# Design review: a minibinder against human CD48

Target, human CD48 antigen: QGHLVHMTVVSGSNVTLNISESLPENYKQLTWFYTFDQKIVEWDSRKSKYFESKFKGRVRLDPQSGALYISKVQKEDNSTYIMRVLKKTGNEQEWKIKLQVLDPVPKPVIKIEKIEDMDDNCYLKLSCVIPGESVNYTWYGDKRPFPKELQNSVLETTLMPHNYSRCYTCQVSNSVSSKNGTVCLSPPCTLARS

Starting binder, 67 residues: MRSSDEIPLLWQIPRDANGDEYVEVTYMLNGKMRRASFPILSGESWEEIEARLRAAVRARAEDERRR

Predicted structure:
Amino acid sequence: QGHLVHMTVVSGSNVTLNISESLPENYKQLTWFYTFDQKIVEWDSRKSKYFESKFKGRVRLDPQSGALYISKVQKEDNSTYIMRVLKKTGNEQEWKIKLQVLDPVPKPVIKIEKIEDMDDNCYLKLSCVIPGESVNYTWYGDKRPFPKELQNSVLETTLMPHNYSRCYTCQVSNSVSSKNGTVCLSPPCTLARS
Amino acid sequence: MRSSDEIPLLWQIPRDANGDEYVEVTYMLNGKMRRASFPILSGESWEEIEARLRAAVRARAEDERRR
């Protein structure tokens, strides 16, 4: 079985790559790699050597824990990172962490596609617009989310007393961020069944 | 059919290219969807914004009736 851990963080944040296990006793050398085999930092029982790489000035090793601190992570830091420990016995042990860095979602803009005040009801069509990215969409009224079937980039609905809200919010999200846009309706929209 | 005071107003507060907030309102008048934008006055409440939007829509409805 591999020692692979998955981490997902937002771009611009600081991250700690840390194994959850205790390090072997009395190890001789500890090396962090990115990609397959490019060294970042290596500790030799007395000092740490930081290799020339895109990480220069952005990383720090704690030799006691083995943790690698990476400042201001970027999407280009997406990689599998390997910590390799050389034991005094001559044997090696490895741990892998897959780091995924995602940009924060953009703030959505609500485009009002249609509003009609009919005799019996009020019809509303709203688009939640973002620049070019695939995100998850969630529409809310004042009290609760709209039904799951309506959770698309476009909200299209007939307003009834039970689903009427003063304001309507589109939330866009990914696993590390969310942003909202809100539009409000000034009464009255005719609610003939109220 | 309806008076201008009964027209539903759908409004939001976007930001312009300079990052300044303004009010944008959308409504139906004479079968056509209309949009208008207004500055936000310092310290305005929600009710004050709504009252200004209603007044503006009323004025636009009057202008179209006179055409």

The site lay along target strands bearing hydrophobic Ile112, Ile115, Val183 and Leu185. The binder's first strand paired with the backbone of target Cys184 and Ser186, while its helix reached target Arg166. Every structure and binding outcome described here was computed, not measured. Each mutant was made from, and compared with, the best design so far, called the incumbent.

## 1. L9N

Binder Leu9, in the first strand, lay against target Ser186 and shared a backbone hydrogen bond with it. Computationally, the L9N mutant bound far less favorably than the incumbent and was dropped. No reliable pose emerged; asparagine's poor fit to strands may have disturbed the pairing.

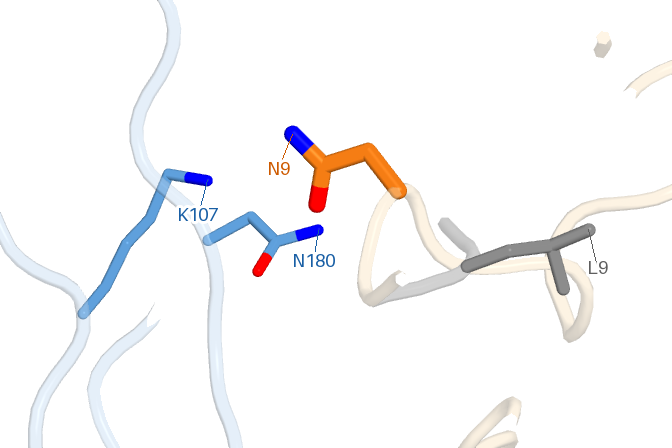
L9N near target Lys107 and Asn180 (blue), with the old binder laid onto the new pose, the old side chain gray and the new orange. Only one of the repeated predictions is pictured each time, with dashes for its possible hydrogen bonds; only those that persist from model to model count as bonds in the text.

## 2. L9S, L10F and W46Q

Binder Leu9 paired with target Ser186, Leu10 touched target Ile112, Val183 and Leu185, and helical Trp46 met target Arg166. With L9S, L10F and W46Q, predicted binding went up, giving a new incumbent.

The pose shifted. Ser9 kept the backbone bond, Phe10 covered the same hydrophobic residues, and Gln46 had no stable partner. Binder Arg54 replaced Glu50 in bonding to target Ser186. No single mutation could be credited.

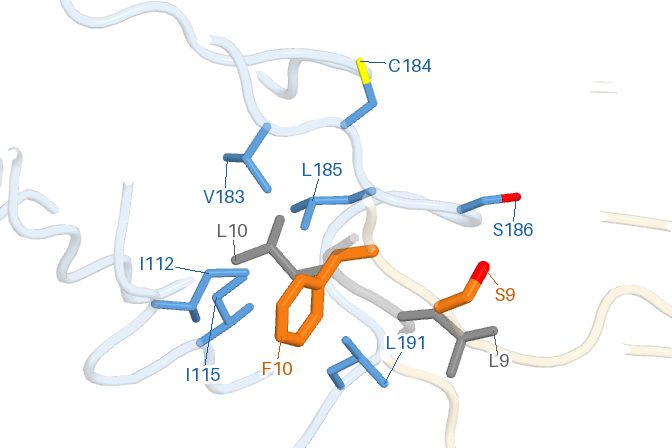
L10F and L9S with target Ile112, Ile115, Val183, Leu185 and Ser186.

## 3. P8L

Binder loop residue Pro8 grazed target Ser186, Pro187, Thr190 and Leu191. With P8L in place, modelled binding was far weaker, and the incumbent stayed. The mutant could not be placed confidently; in this background, the loop may have needed proline's rigidity.

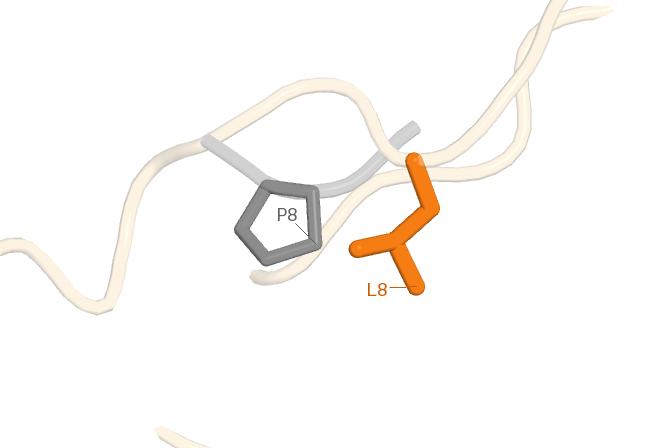
P8L, with the old binder laid onto the new pose and no target residue close enough to draw.

## 4. I40K

Binder Ile40 sat in a loop without steady target contact. As a result of I40K, predicted affinity increased slightly, and the mutation was kept.

Lys40 found no partner either. Elsewhere, binder Ile13 gained a backbone hydrogen bond to target Lys107, and binder Arg54 lost its bond to target Ser186. Any benefit was presumably indirect.

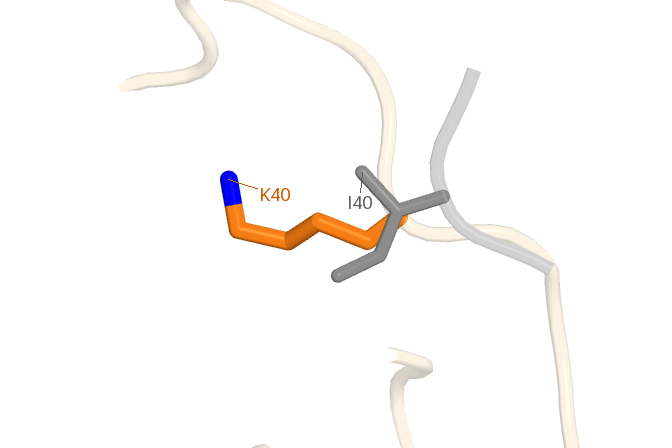
I40K, with no target residue close enough to draw.

## 5. S9I

Binder Ser9 held target Ser186 through its backbone. The S9I variant was predicted to lose affinity and was set aside.

Ile9 kept that bond and added packing, but the pose shifted. Binder Phe10 left target Leu191 for Ile115, Leu124 and Leu126, while binder Glu6 and Ile13 lost hydrogen bonds. Those losses may have outweighed the new packing.

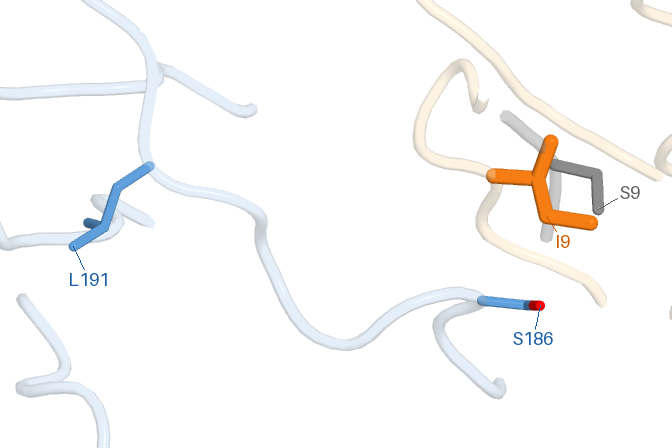
S9I with target Ser186 and Leu191.

## 6. R2Y, P8V and M28V

Binder Pro8 rested on target Thr190 and Leu191, which binder Arg2 and Met28, respectively, only brushed. Computationally, the mutant carrying R2Y, P8V and M28V bound far less favorably and was discarded. It had no dependable pose, and the three effects could not be separated.

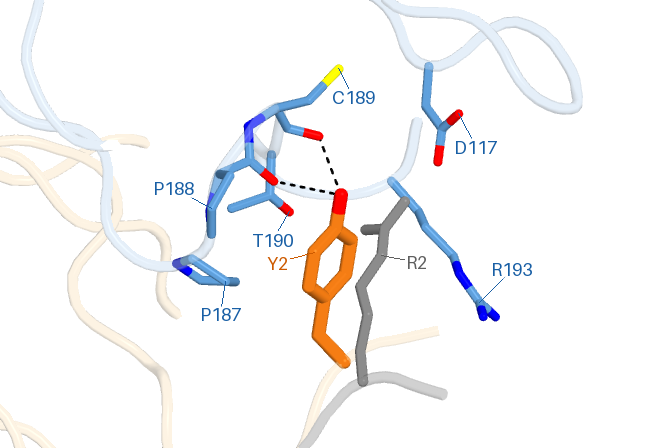
R2Y with target Asp117, Pro187, Cys189, Thr190 and Arg193.

## 7. S9I and F10L

Binder Ser9 paired with target Ser186, and Phe10 covered target Ile112, Val183, Leu185 and Leu191. S9I with F10L left predicted binding about flat, so the incumbent remained.

In a shifted pose, Leu10 gave up target Leu191 and reached Ile115 and Leu124. Since S9I alone had fared worse, leucine apparently suited position 10 better than phenylalanine when next to Ile9.

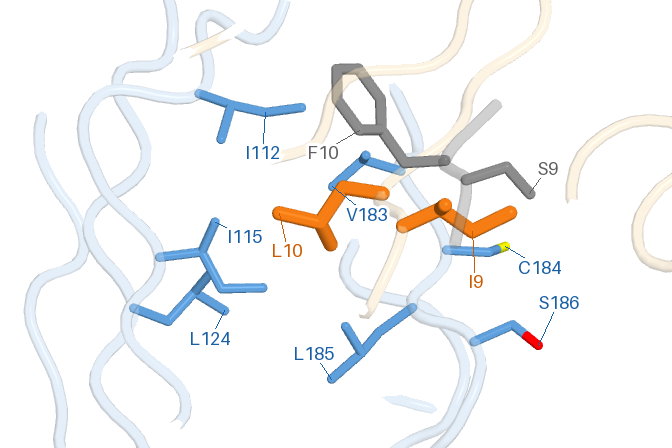
F10L and S9I with target Ile112, Ile115, Leu124, Leu185 and Ser186.

## 8. W11F, Q12I and I13Q

Binder Trp11 paired with target Cys184, Gln12 hydrogen-bonded to the backbone of target Ile110, and Ile13 made a backbone bond to target Lys107. With W11F, Q12I and I13Q in place, computed binding was far weaker, and none was retained.

No trustworthy pose resulted. Isoleucine cannot reproduce glutamine's side-chain hydrogen bond, one possible cause among the three changes.

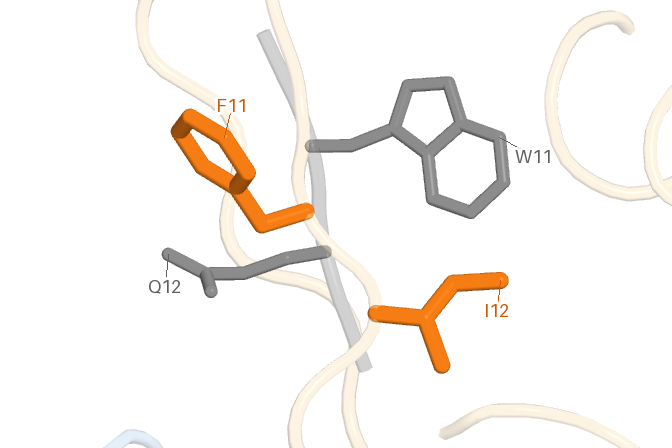
Q12I and W11F, with the old binder overlaid on the new pose and no target residue within drawing range.

## 9. E6D, S9I and F10L

Binder loop residue Glu6 hydrogen-bonded to target Ser186 and touched Pro187; binder Ser9 and Phe10 held the strand edge and hydrophobic patch. As a result of E6D, S9I and F10L, predicted affinity increased slightly, and this mutant became the incumbent.

Asp6 only grazed target Pro187. The pose shifted, bringing binder Leu10 onto target Ile115 and Leu124, and binder Thr26, Met28 and Met33 onto target Ile112, Ile115 and Glu113, respectively. Only E6D distinguished this from mutant 7, suggesting that the shorter acid helped a little in this arrangement.

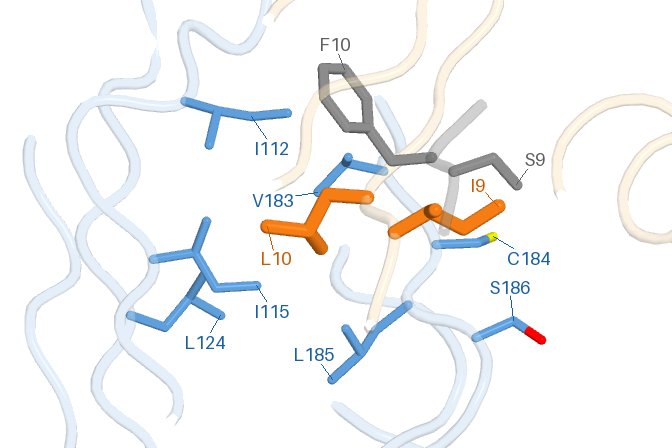
F10L and S9I beside target Ile112, Ile115, Leu124, Val183 and Ser186.

## 10. I7T and Q12S

Binder Ile7 skimmed target Ser186 and Pro187, while Gln12 bonded to the backbone of target Ile110 and touched Val183. The I7T and Q12S variant was predicted to lose much affinity and was dropped.

Its placement was uncertain. Serine was perhaps too short to reach the target backbone, although I7T could also have contributed.

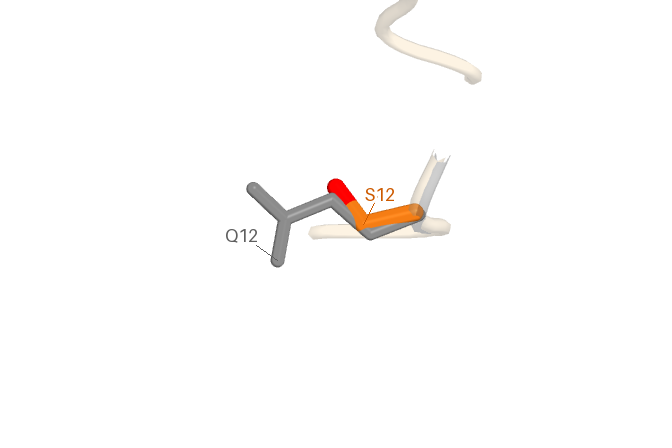
Q12S, with the old binder overlaid on the new pose and no target residue near enough to show.

## 11. M28F

Binder Met28, in the second strand, lay on target Ile115. Computationally, the M28F mutant bound far less favorably, so methionine stayed.

Phe28 still touched target Ile115, but binder Leu10, Met33 and Arg35 lost contact with target Leu124, Glu113 and the Ile112 backbone, respectively. The rigid ring may have unsettled neighboring packing.

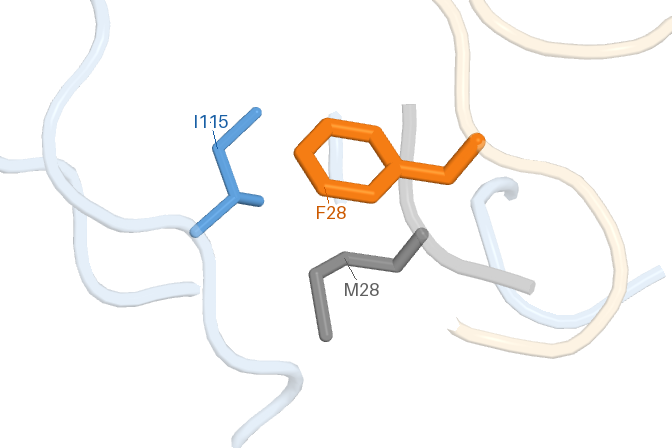
M28F with target Ile115.

## 12. P8W, L10W and T26Y

Binder Pro8 touched target Asp117 and Cys189, Leu10 occupied the hydrophobic patch, and Thr26 met target Ile112. With P8W, L10W and T26Y, predicted binding went sharply down, and the incumbent stood. No convincing pose was found. Three large aromatics may have crowded the interface, though none could be blamed individually.

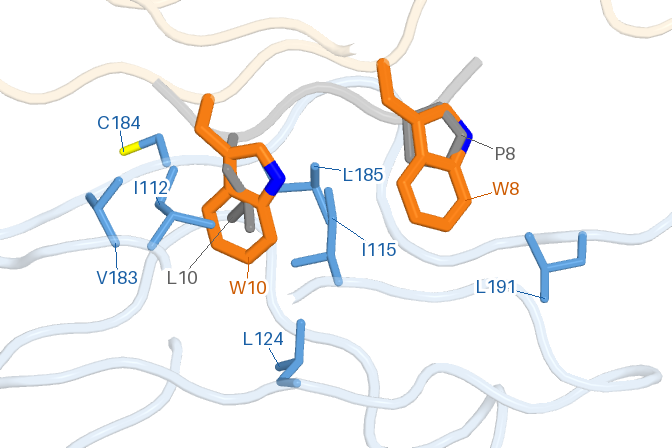
L10W and P8W with target Ile112, Ile115, Leu124, Leu185 and Leu191.

## 13. L10I and M28W

Binder Leu10 contacted target Ile112, Ile115, Leu124, Val183 and Leu185, sharing Ile115 with binder Met28. With L10I and M28W in place, modelled binding was about the same, and the pair was not adopted.

The pose shifted, and both new residues reached target Leu191; Ile10 also retained target Ile112 and Leu185. An aromatic at position 28 was thus tolerable here, perhaps because the binder could settle differently.

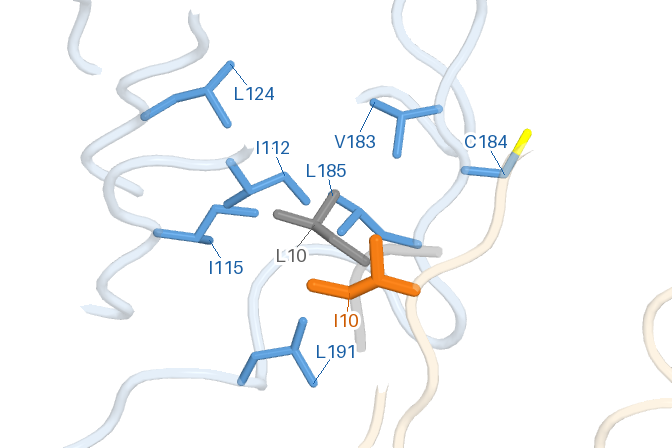
L10I with target Ile112, Ile115, Leu124, Leu185 and Leu191.

## 14. Q46Y

Binder Gln46, on the helix, by now rested against target Arg166. As a result of Q46Y, predicted affinity decreased, and glutamine was kept.

Tyr46 only brushed target Cys167 and Cys184, and binder Arg35 lost its bond to the backbone of target Ile112. The ring apparently offered little in exchange for the arginine contact.

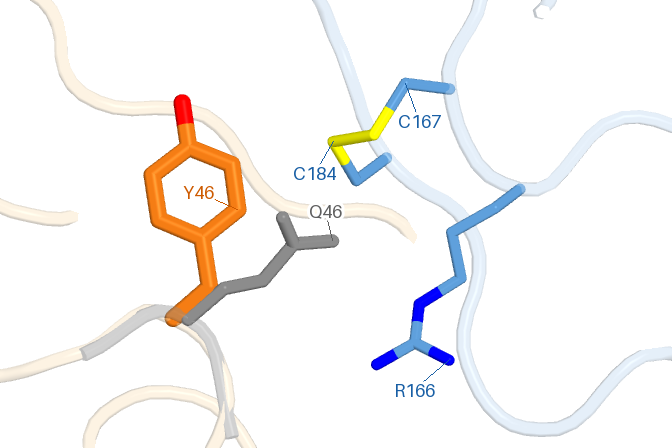
Q46Y with target Arg166, Cys167 and Cys184.

## 15. R2V, M28L and R35M

Binder Arg2 grazed target Asp117 and Thr190, Met28 touched target Ile115, and third-strand Arg35 bonded to the backbone of target Ile112. The R2V, M28L and R35M variant was predicted to roughly keep the incumbent's affinity and did not replace it.

Val2 met target Pro187, Leu28 spanned target Ile115 to Asp117, and Met35 made no lasting contact. Added packing may have offset the lost hydrogen bond.

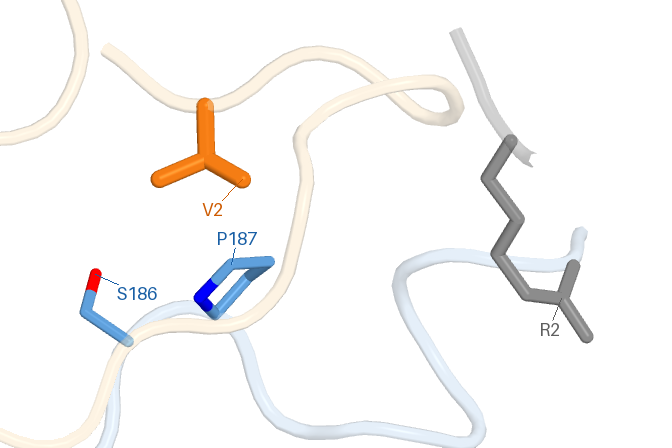
R2V near target Ser186 and Pro187, with the old binder laid onto the new pose.

## 16. Q46W

Binder Gln46 lay against target Arg166, which also formed a salt bridge with binder Glu50. Computationally, the Q46W mutant, restoring the starting residue, bound less favorably and was dropped.

Trp46 touched target Cys167 instead. Binder Glu50 traded its salt bridge for a hydrogen bond to target Ser186, and binder Arg35 again lost its bond to the target backbone. As with tyrosine, bulk here seemed to disturb polar contacts.

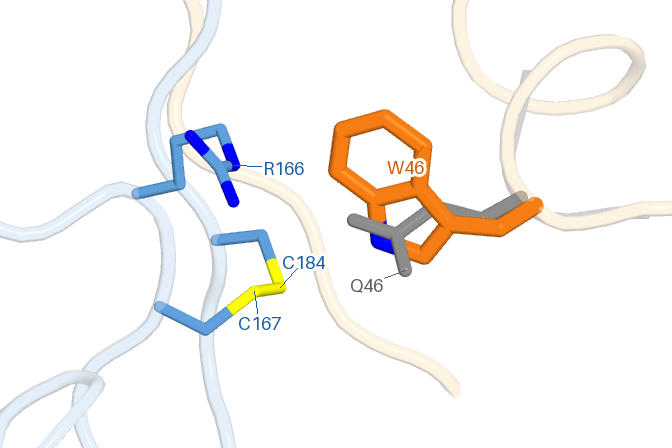
Q46W with target Arg166, Cys167 and Cys184.

## 17. Q12W

Binder Gln12 sat against target Ile110 and Val183, hydrogen-bonding to the former's backbone. Q12W sent predicted binding far down, and the incumbent remained.

No reliable pose survived. This mutant isolated position 12 and, consistent with mutants 8 and 10, suggested a need for glutamine's slender reach and amide group.

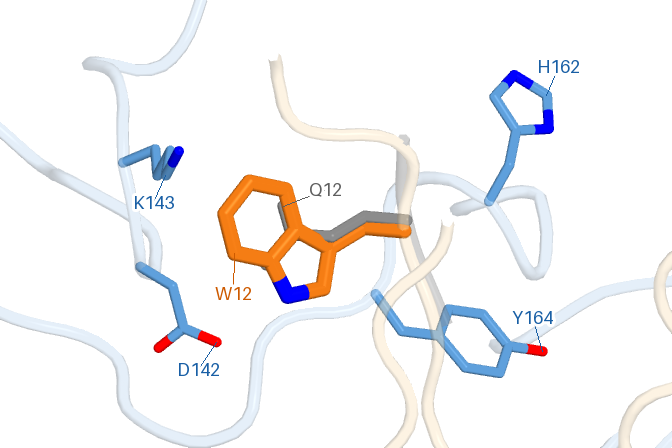
Q12W near target Asp142, Lys143, His162 and Tyr164, with the old binder laid onto the new pose.

## 18. I7V and P8L

Binder Ile7 lightly touched target Ser186 and Pro187, and Pro8 rested on target Asp117 and Cys189. With I7V and P8L in place, predicted binding was stronger, and both were kept.

Val7 stayed peripheral, whereas Leu8 settled among target Cys122, Leu159, Leu185, Pro187 and Pro188. Burial in this nonpolar pocket plausibly helped, although I7V was not tested separately. P8L had fared badly in mutant 3, so its value apparently depended on the background, which now differed at binder positions 6, 7, 9, 10 and 40.

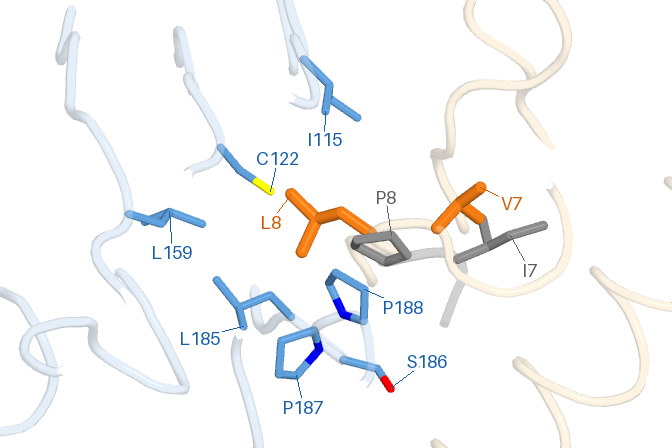
P8L and I7V with target Cys122, Leu159, Leu185, Pro187 and Pro188.

## The final design and what CD48 favors

Mutant 18 was the best design overall: MRSSDDVLILWQIPRDANGDEYVEVTYMLNGKMRRASFPKLSGESQEEIEARLRAAVRARAEDERRR

It carried E6D, I7V, P8L, L9I, I40K and W46Q. Its predicted binding was far better than the starting binder's, with moderate confidence in the modelled interface.

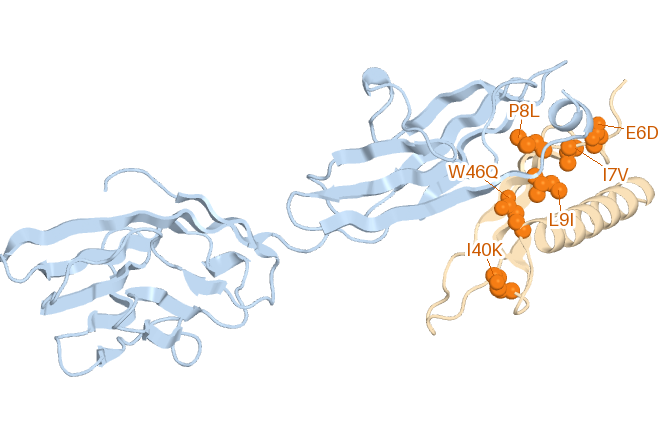
The final complex, with the target pale blue, the binder pale orange and side chains that differ from the start as orange spheres.

The predictions favored a binder strand pairing through positions 9 and 11 with target Ser186 and Cys184. Along it, they favored Leu10 on target Ile112, Ile115, Leu124 and Val183, and Gln12 bonding to the backbone of target Ile110. Given suitable neighbors, binder Leu8 extended the hydrophobic contact toward target Cys122 and Leu159.

Around this core, binder Thr26, Met28 and Met33 covered target Ile112 to Ile115. On the helix, the predictions preferred glutamine to aromatics at position 46, with binder Glu50 bridging to target Arg166 and binder Arg54 bonding to target Ser186 and Pro187. They disfavored asparagine at binder position 9, phenylalanine alone at 28, simultaneous large aromatics at 8, 10 and 26, and every mutant that replaced Gln12.